The target is a UDP-glucose/GDP-mannose dehydrogenase C-terminal domain-containing protein from Dinophyceae.

Target sequence: MLVNETMPDCVVEQAKRELALSGRTLAGVKCGVLGMAFKPNNDDWRESLAFKLRRLLLWEGAEVICTDVYLQRDGFVGLKQLLEEADFIFVGCPHAEYSKISFRTEQKVFDCWGFFVDAQLVVH

Starting minibinder: SRRAREAELRAEFERLLEVIERLPDGRAYRLAERFEDMVYARFPKSTRAALARRLGVANFDAAMAKVYRELFRRRERRARRR

Predicted structure:
Amino acid sequence: MLVNETMPDCVVEQAKRELALSGRTLAGVKCGVLGMAFKPNNDDWRESLAFKLRRLLLWEGAEVICTDVYLQRDGFVGLKQLLEEADFIFVGCPHAEYSKISFRTEQKVFDCWGFFVDAQLVVH
Amino acid sequence: SRRAREAELRAEFERLLEVIERLPDGRAYRLAERFEDMVYARFPKSTRAALARRLGVANFDAAMAKVYRELFRRRERRARRR
Repeated sequence: MLVNETMPDCVVEQAKRELALSGRTLAGVKCGVLGMAFKPNNDDWRESLAFKLRRLLLWEGAEVICTDVYLQRDGFVGLKQLLEEADFIFVGCPHAEYSKISFRTEQKVFDCWGFFVDAQLVVH
Repeated sequence: SRRAREAELRAEFERLLEVIERLPDGRAYRLAERFEDMVYARFPKSTRAALARRLGVANFDAAMAKVYRELFRRRERRARRR
């Protein structure tokens, strides 16, 4: 699956549709953005769509935390904290270090990259 | 100088708040987005941190999160009146 400039809008709309099935919105939902770099396995942040994704989630009223393996920015958290706190997880950048993550059954993972193949994932 | 850069960022942030108050929600969001990108492009971390301290928040990301959340709250208030 190719990721393009519309990815942030698409995944946020998909999350909104998922929540709407049970009469919910993104407001107050604990969201995590997994990977913030532009490309996997480096720290380049320029042109990264993950930063746009964070802003859209905040605009929808979500509680948002972000992590990255290589990139350091104001307010990023560690992977462990993100996995403990987030209920909705959005793959911003599929760093190879994330391949070993085991998500909890109550977590929803939005993965437009096709990096994870777990049956819990919301497919685009 | 550092003092001049900090005063500049502070003034730009105050102007953002003034302008977004008068804009429709979608335009206010897009302006806030462009402002955030501009700040990261033009102002170093030390200058961003000085703004955050003045605002009583942990960092510049937290300052912008407050902006987006206020725009969300505004949109919610308007939706409830319909």

All structures and binding outcomes here are computer predictions, not measurements.

## Step 1: F72L

Problem: F72, in the binder's fourth helix, rests against the target's A27, W59, E60 and G61. If we introduce F72L, should we expect the binder to improve?

Solution: No, expect a decline, so the starting design remains the parent, the best design so far. Leucine reaches only W59, probably because it cannot span the patch that the broad ring covers. The binder gains contacts with target D74 and G75, but its E36 and D37 lose their salt bridges to target R55.

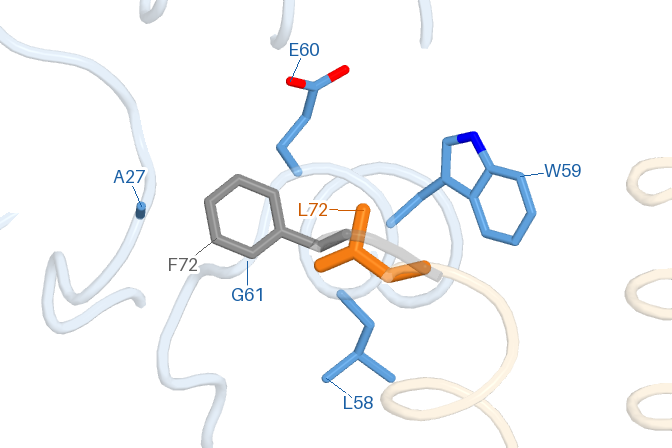
F72L beside target A27, L58, W59, E60 and G61, with the old side chain gray, the new one orange and target residues blue. Only one of the repeated predictions is pictured each time, with dashes for its possible hydrogen bonds; the text counts only contacts that most of the models share.

## Step 2: D25A, E36L, R75Q

Problem: In the binder's second helix, D25 touches target W59, and E36 forms salt bridges with target R54 and R55. In its fourth helix, R75 lies against W59, hydrogen-bonds to that residue's backbone and pairs with target E60. How would D25A, E36L and R75Q change the predicted engagement?

Solution: They weaken it greatly, and the parent stays. The model cannot place the variant reliably, so there are no new contacts to read. Removing charged partners for R54, R55 and E60 is a plausible cause, but no single substitution can be blamed.

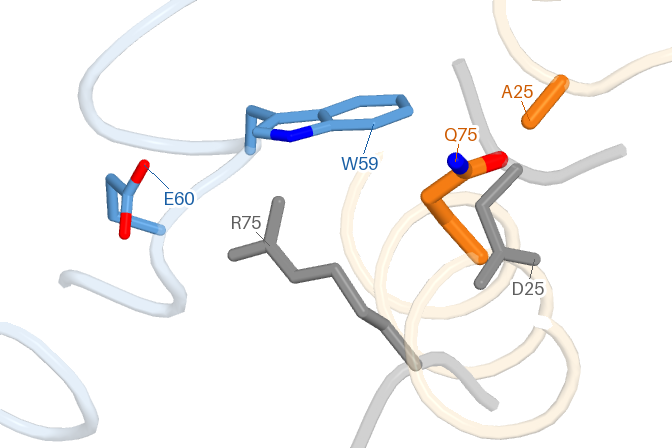
R75Q and D25A with target W59 and E60.

## Step 3: D61E, R69T, R75T

Problem: In the binder's fourth helix, D61 makes a backbone hydrogen bond with target R54 and touches target D74, R69 grazes target L58, and R75 holds target W59 and E60. Do D61E, R69T and R75T sacrifice predicted binding strength?

Solution: Yes, a great deal, and the parent is kept. No dependable pose emerges. Threonine lacks the reach and charge that arginine offers E60, and it suits helices less well, though the effects of these substitutions cannot be separated.

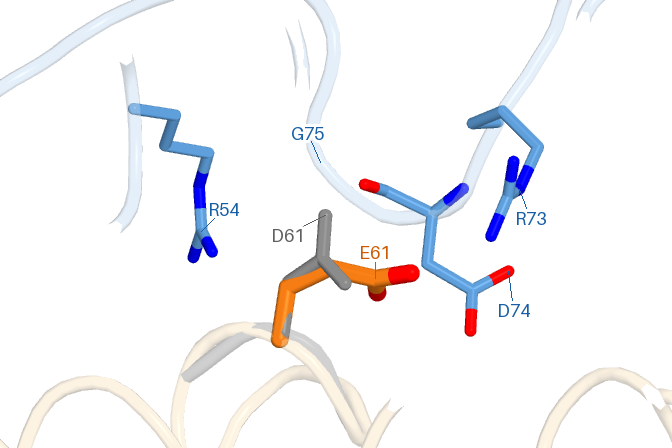
D61E with target R54, R73, D74 and G75, the variant overlaid on the parent's pose.

## Step 4: E36N

Problem: Binder E36 pairs with the neighbouring arginines R54 and R55 on a target helix. Is E36N worth making?

Solution: Probably not; binding is predicted to fall steeply, and the parent stands. This substitution alone leaves the model unsure where the binder sits. Asparagine is neutral and shorter, so the arginines likely need the charge of glutamate, its reach, or both. Losing E36 may also be enough to explain step 2.

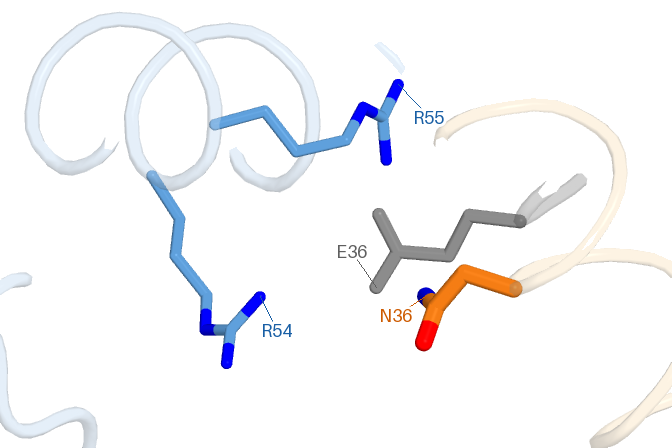
E36N with target R54 and R55.

## Step 5: D37N, K45E, V57L

Problem: Binder D37, in the second helix, forms a salt bridge with target R55. Binder K45, in the third, only brushes target D74, and binder V57, in a loop, has no lasting hold on the target. Is the D37N, K45E, V57L variant predicted to bind more tightly than the parent?

Solution: Yes, more tightly, and it becomes the parent with all three substitutions. N37 hydrogen-bonds to R55, E45 brings a negative charge near the equally negative D74, and L57 remains off the interface. These contacts do not explain the gain, but they suggest that the charge at position 37 is dispensable.

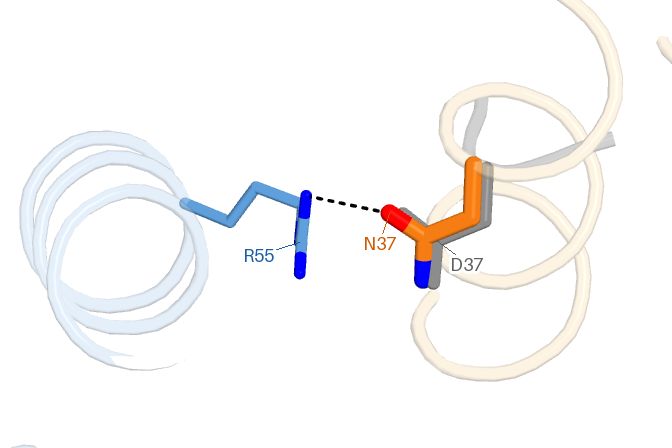
D37N with target R55.

## Step 6: D25P, E33D, E45V

Problem: Binder D25 touches target W59, binder E33 in the second helix both leans on target R55 and forms a salt bridge with it, and binder E45 sits near target D74. Are D25P, E33D and E45V bad news for predicted binding?

Solution: No, neither good nor bad, so the parent is unchanged. P25 still touches W59, D33 keeps both interactions with R55, and V45 skims D74. Binder Y29 loses a hydrogen bond to the backbone of target L56, and binder R48 comes near the like-charged target R73. A shorter acid seems adequate at position 33, at least in this combination.

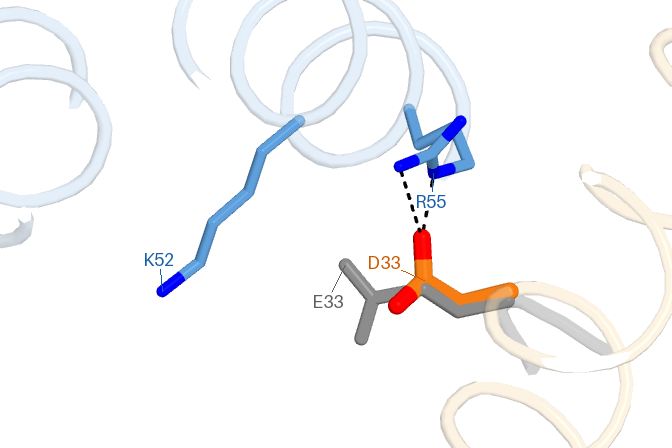
E33D with target K52 and R55.

## Step 7: A65D, L71I, R75Y

Problem: Along the binder's fourth helix, A65 sits against target L58, L71 against target W59, and R75 engages both W59 and target E60. If we introduce A65D, L71I and R75Y, should we expect improvement?

Solution: No, expect a large decline; the parent is retained. The binder shifts, and D65 gains a salt bridge to target R54 while still touching L58. However, I71 and Y75 come away from the target, and binder D25 lets go of W59. New polar contacts with target R55 and R73 apparently cannot make up for the loosened grip around the tryptophan.

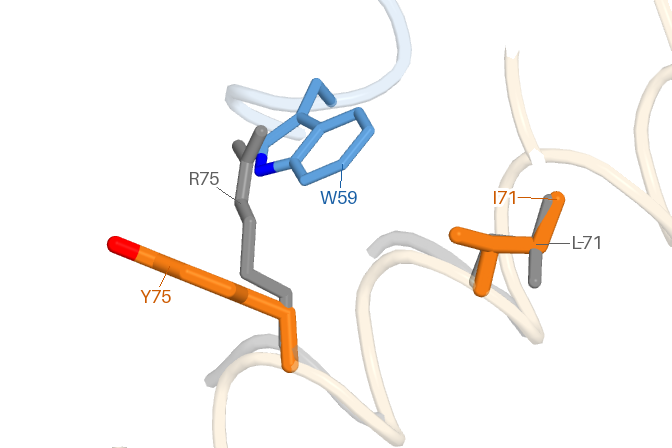
R75Y and L71I with target W59, the parent overlaid on the new pose.

## Step 8: E36A, D61N, F72A

Problem: Binder E36 pairs with target R54 and R55, binder D61 contacts target R54 and D74, and binder F72 covers target A27 and W59 through G61. How would E36A, D61N and F72A alter the predicted engagement?

Solution: They weaken it severely, leaving the parent in place. The variant has no trustworthy bound position. This fits steps 1 and 4, since alanine supplies neither the ring at 72 nor the acid at 36. The role of D61N is unknown.

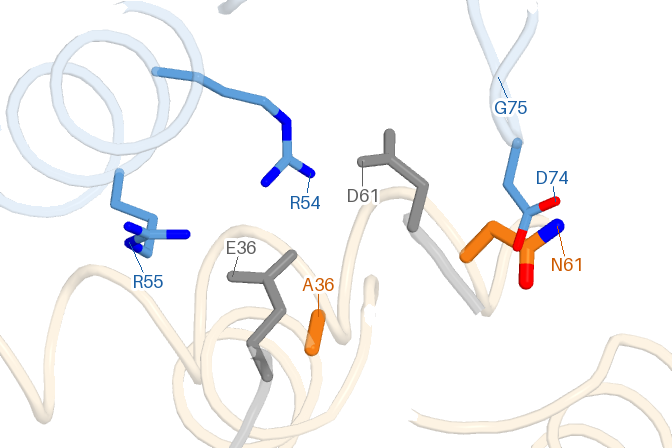
D61N and E36A with target R54, R55, D74 and G75, the variant overlaid on the parent's pose.

## Step 9: Y29F

Problem: Y29, in the binder's second helix, lies across target R55, L56 and W59 and hydrogen-bonds to the backbone of L56. Does Y29F sacrifice predicted binding strength?

Solution: No, strength is preserved, but without a gain the parent keeps Y29. Phenylalanine covers the same residues with no hydrogen bond, and binder Y40 picks up contact with target D74. The ring therefore seems to matter more than its hydroxyl.

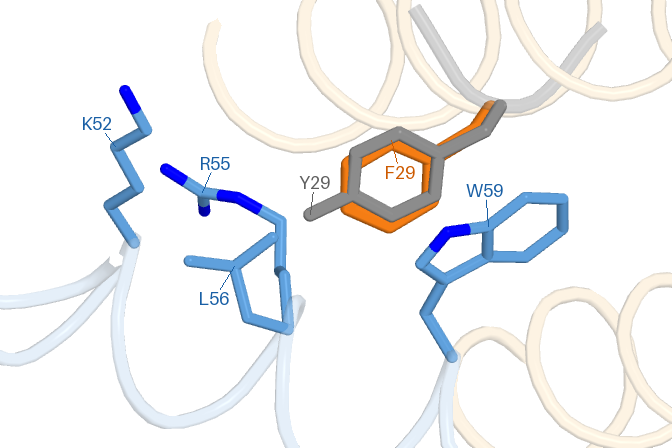
Y29F with target K52, R55, L56 and W59.

## Step 10: A65T

Problem: The methyl group of binder A65 meets target L58. Would A65T be worth it?

Solution: Not for binding; no real change is expected, and the parent stays. T65 trades the L58 contact for a hydrogen bond to target R54, while binder D61 loses its backbone hydrogen bond to that arginine. Small contacts form with target D74 and G75, and the exchanges probably cancel out.

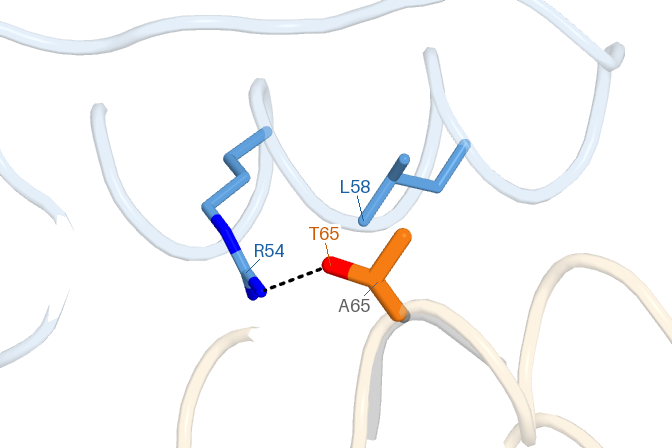
A65T with target R54 and L58.

## Step 11: R42K

Problem: R42, in the binder's second helix, makes no consistent contact with the target. Should the R42K variant be expected to bind more tightly than the parent?

Solution: No, about as tightly, so it is not adopted. Lysine also stays clear of the target, and swapping one positive side chain for another there likely disturbs little.

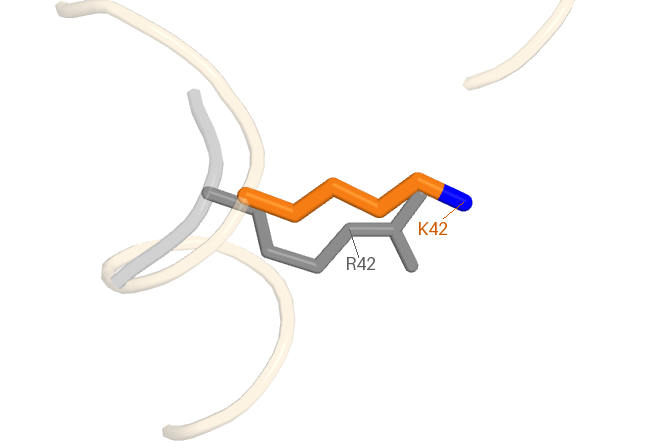
R42K, with no target residue near enough to be drawn.

## Step 12: D25S, E33K, Y68W

Problem: Binder D25 touches target W59, binder E33 pairs with target R55, and Y68 in the binder's fourth helix rests on R55 and target L58. Would D25S, E33K and Y68W spell bad news for predicted binding?

Solution: Yes, very bad news, and the parent holds. S25 and W68 keep their partners, but K33 touches R55 without a salt bridge. Binder A65 also loses L58, and binder Y29 its hydrogen bond to target L56. Since aspartate is tolerated at 33, charge reversal beside R55 is a likely culprit, although the bulkier W68 may contribute.

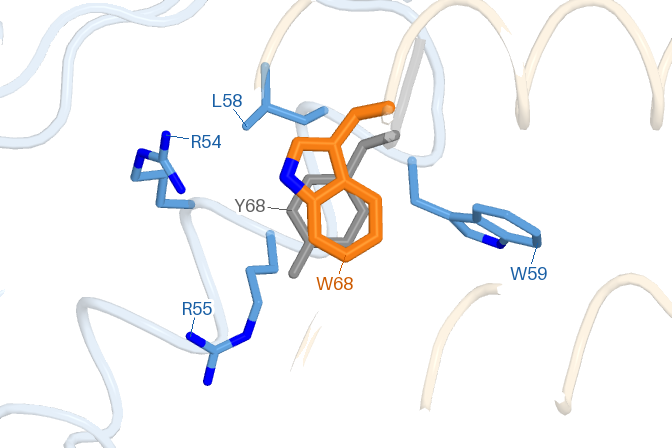
Y68W with target R54, R55, L58 and W59.

## Step 13: D61Y

Problem: Binder D61 makes a backbone hydrogen bond with target R54 and touches D74 in a target loop. Should we expect D61Y to improve the binder?

Solution: No, expect a decline, so the parent keeps D61. Tyrosine retains the backbone bond, adds another hydrogen bond to R54, and nestles against target F51, R54, R73 and F76. This richer set of contacts does not explain the drop. Perhaps an acid simply suits the nearby arginines better.

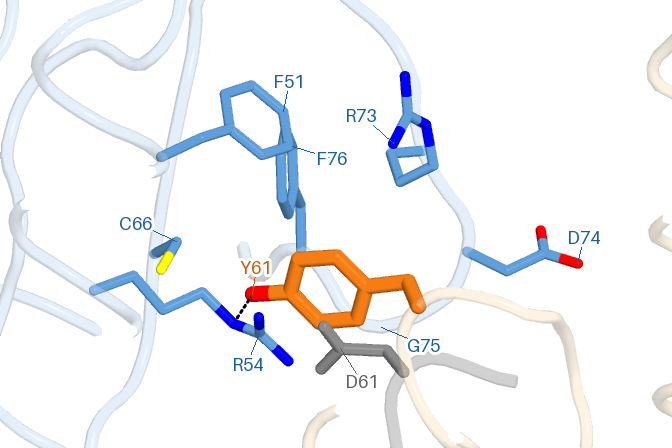
D61Y with target F51, R54, C66, R73, D74, G75 and F76.

## Step 14: Y40F

Problem: Y40, in the binder's second helix, leans on R73 in a target loop. How would Y40F change the predicted engagement?

Solution: It strengthens engagement, and this variant becomes the parent. F40 only grazes R73, while binder E36 now lies snugly against target R55. Binder E45 no longer sits close to the like-charged target D74, and binder D25 leaves target W59. Dropping the hydroxyl may let the binder settle more favorably, though the contacts at position 40 alone do not account for the gain.

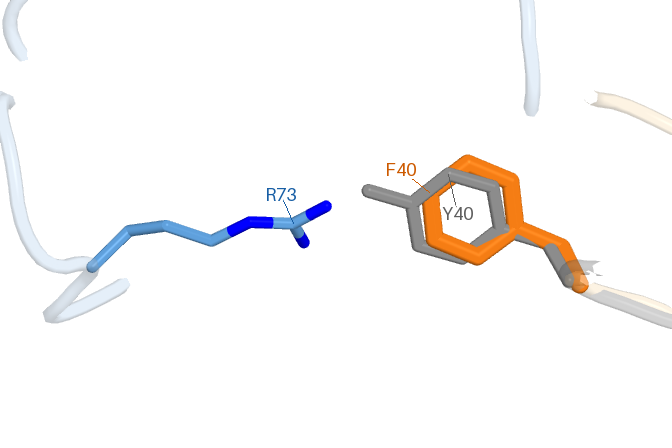
Y40F with target R73, the earlier design overlaid on the new pose.

## Step 15: L71W

Problem: Binder L71 sits against target W59, next to binder F72 and a helical turn from binder R75. Does L71W cost predicted binding strength?

Solution: Yes, a lot, and the parent is unchanged. W71 still touches W59, but F72 loses that contact, R75 loses its salt bridge to target E60, and binder E36 fits less closely against target R55. The large indole probably crowds its neighbours out of position.

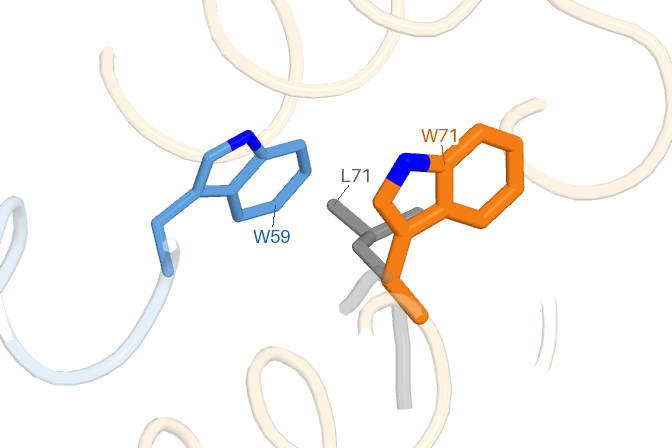
L71W with target W59.

## Step 16: Y29R, N59R, L71V

Problem: Binder Y29 covers target R55, L56 and W59, and binder L71 also meets W59. Binder N59, in a loop, touches target D74 and hydrogen-bonds to its backbone. Are Y29R, N59R and L71V worth making?

Solution: Probably not; binding is predicted to fall sharply, and the parent remains. The model finds no convincing placement. Arginine at 29 would replace a ring with a positive charge beside R55, and valine may be too short to reach W59, but neither is tested alone.

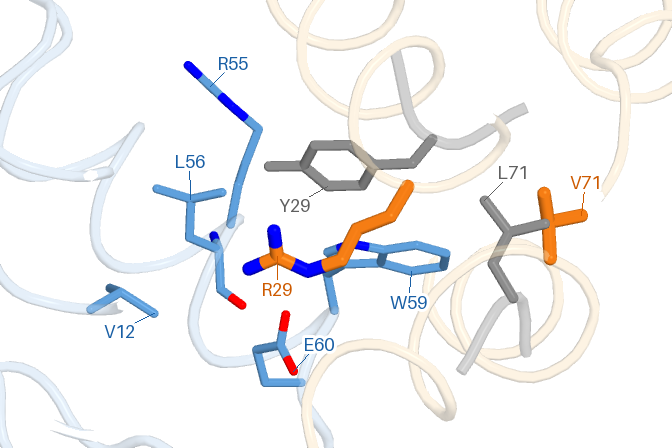
Y29R and L71V with target V12, R55, L56, W59 and E60, the variant overlaid on the parent's pose.

## What the target wants

The best design comes from step 14 and carries D37N, Y40F, K45E and V57L. It is predicted to bind far better than the starting design, with a confidently modelled interface.

Final sequence: SRRAREAELRAEFERLLEVIERLPDGRAYRLAERFENMVFARFPESTRAALARRLGLANFDAAMAKVYRELFRRRERRARRR

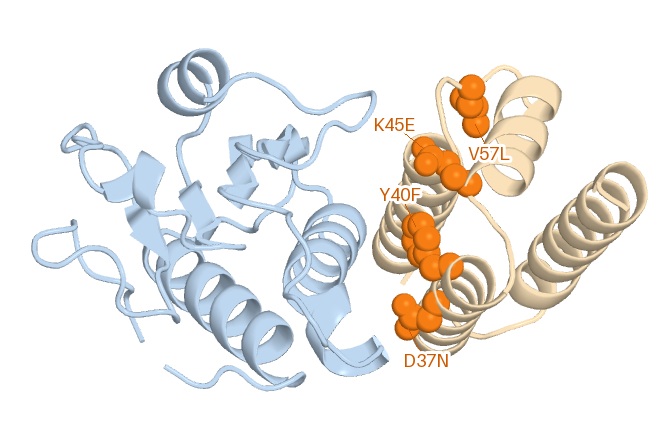
The final complex, with the target pale blue, the binder pale orange and side chains that differ from the start as orange spheres.

The predictions favor a binder whose second and fourth helices grip the target helix running through R54 to E60. Target R55 calls for acids: glutamate at binder position 36, and glutamate or apparently aspartate at 33. Position 37 can be neutral. Toward the target's R73 and D74 loop, the predictions prefer aspartate to tyrosine at binder 61 and phenylalanine to tyrosine at binder 40, with binder N59 bonding to the backbone of D74.

Around target W59, they favor well-fitted nonpolar side chains on the binder: an aromatic ring at 29, leucine at 71 and phenylalanine at 72. Binder Y68 and R69 cover target L58, and binder R75 links W59 and E60. Every variant lacking R75 fares far worse, though each carries other substitutions too. Binder positions 25, 42 and 65 accept at least some changes.

The predictions argue against removing the acid at binder 36, shrinking 72 or enlarging 71, and less directly against placing positive charge beside target R55. Extra contacts alone do not ensure better predicted binding, especially if the hold on target R55 or W59 suffers.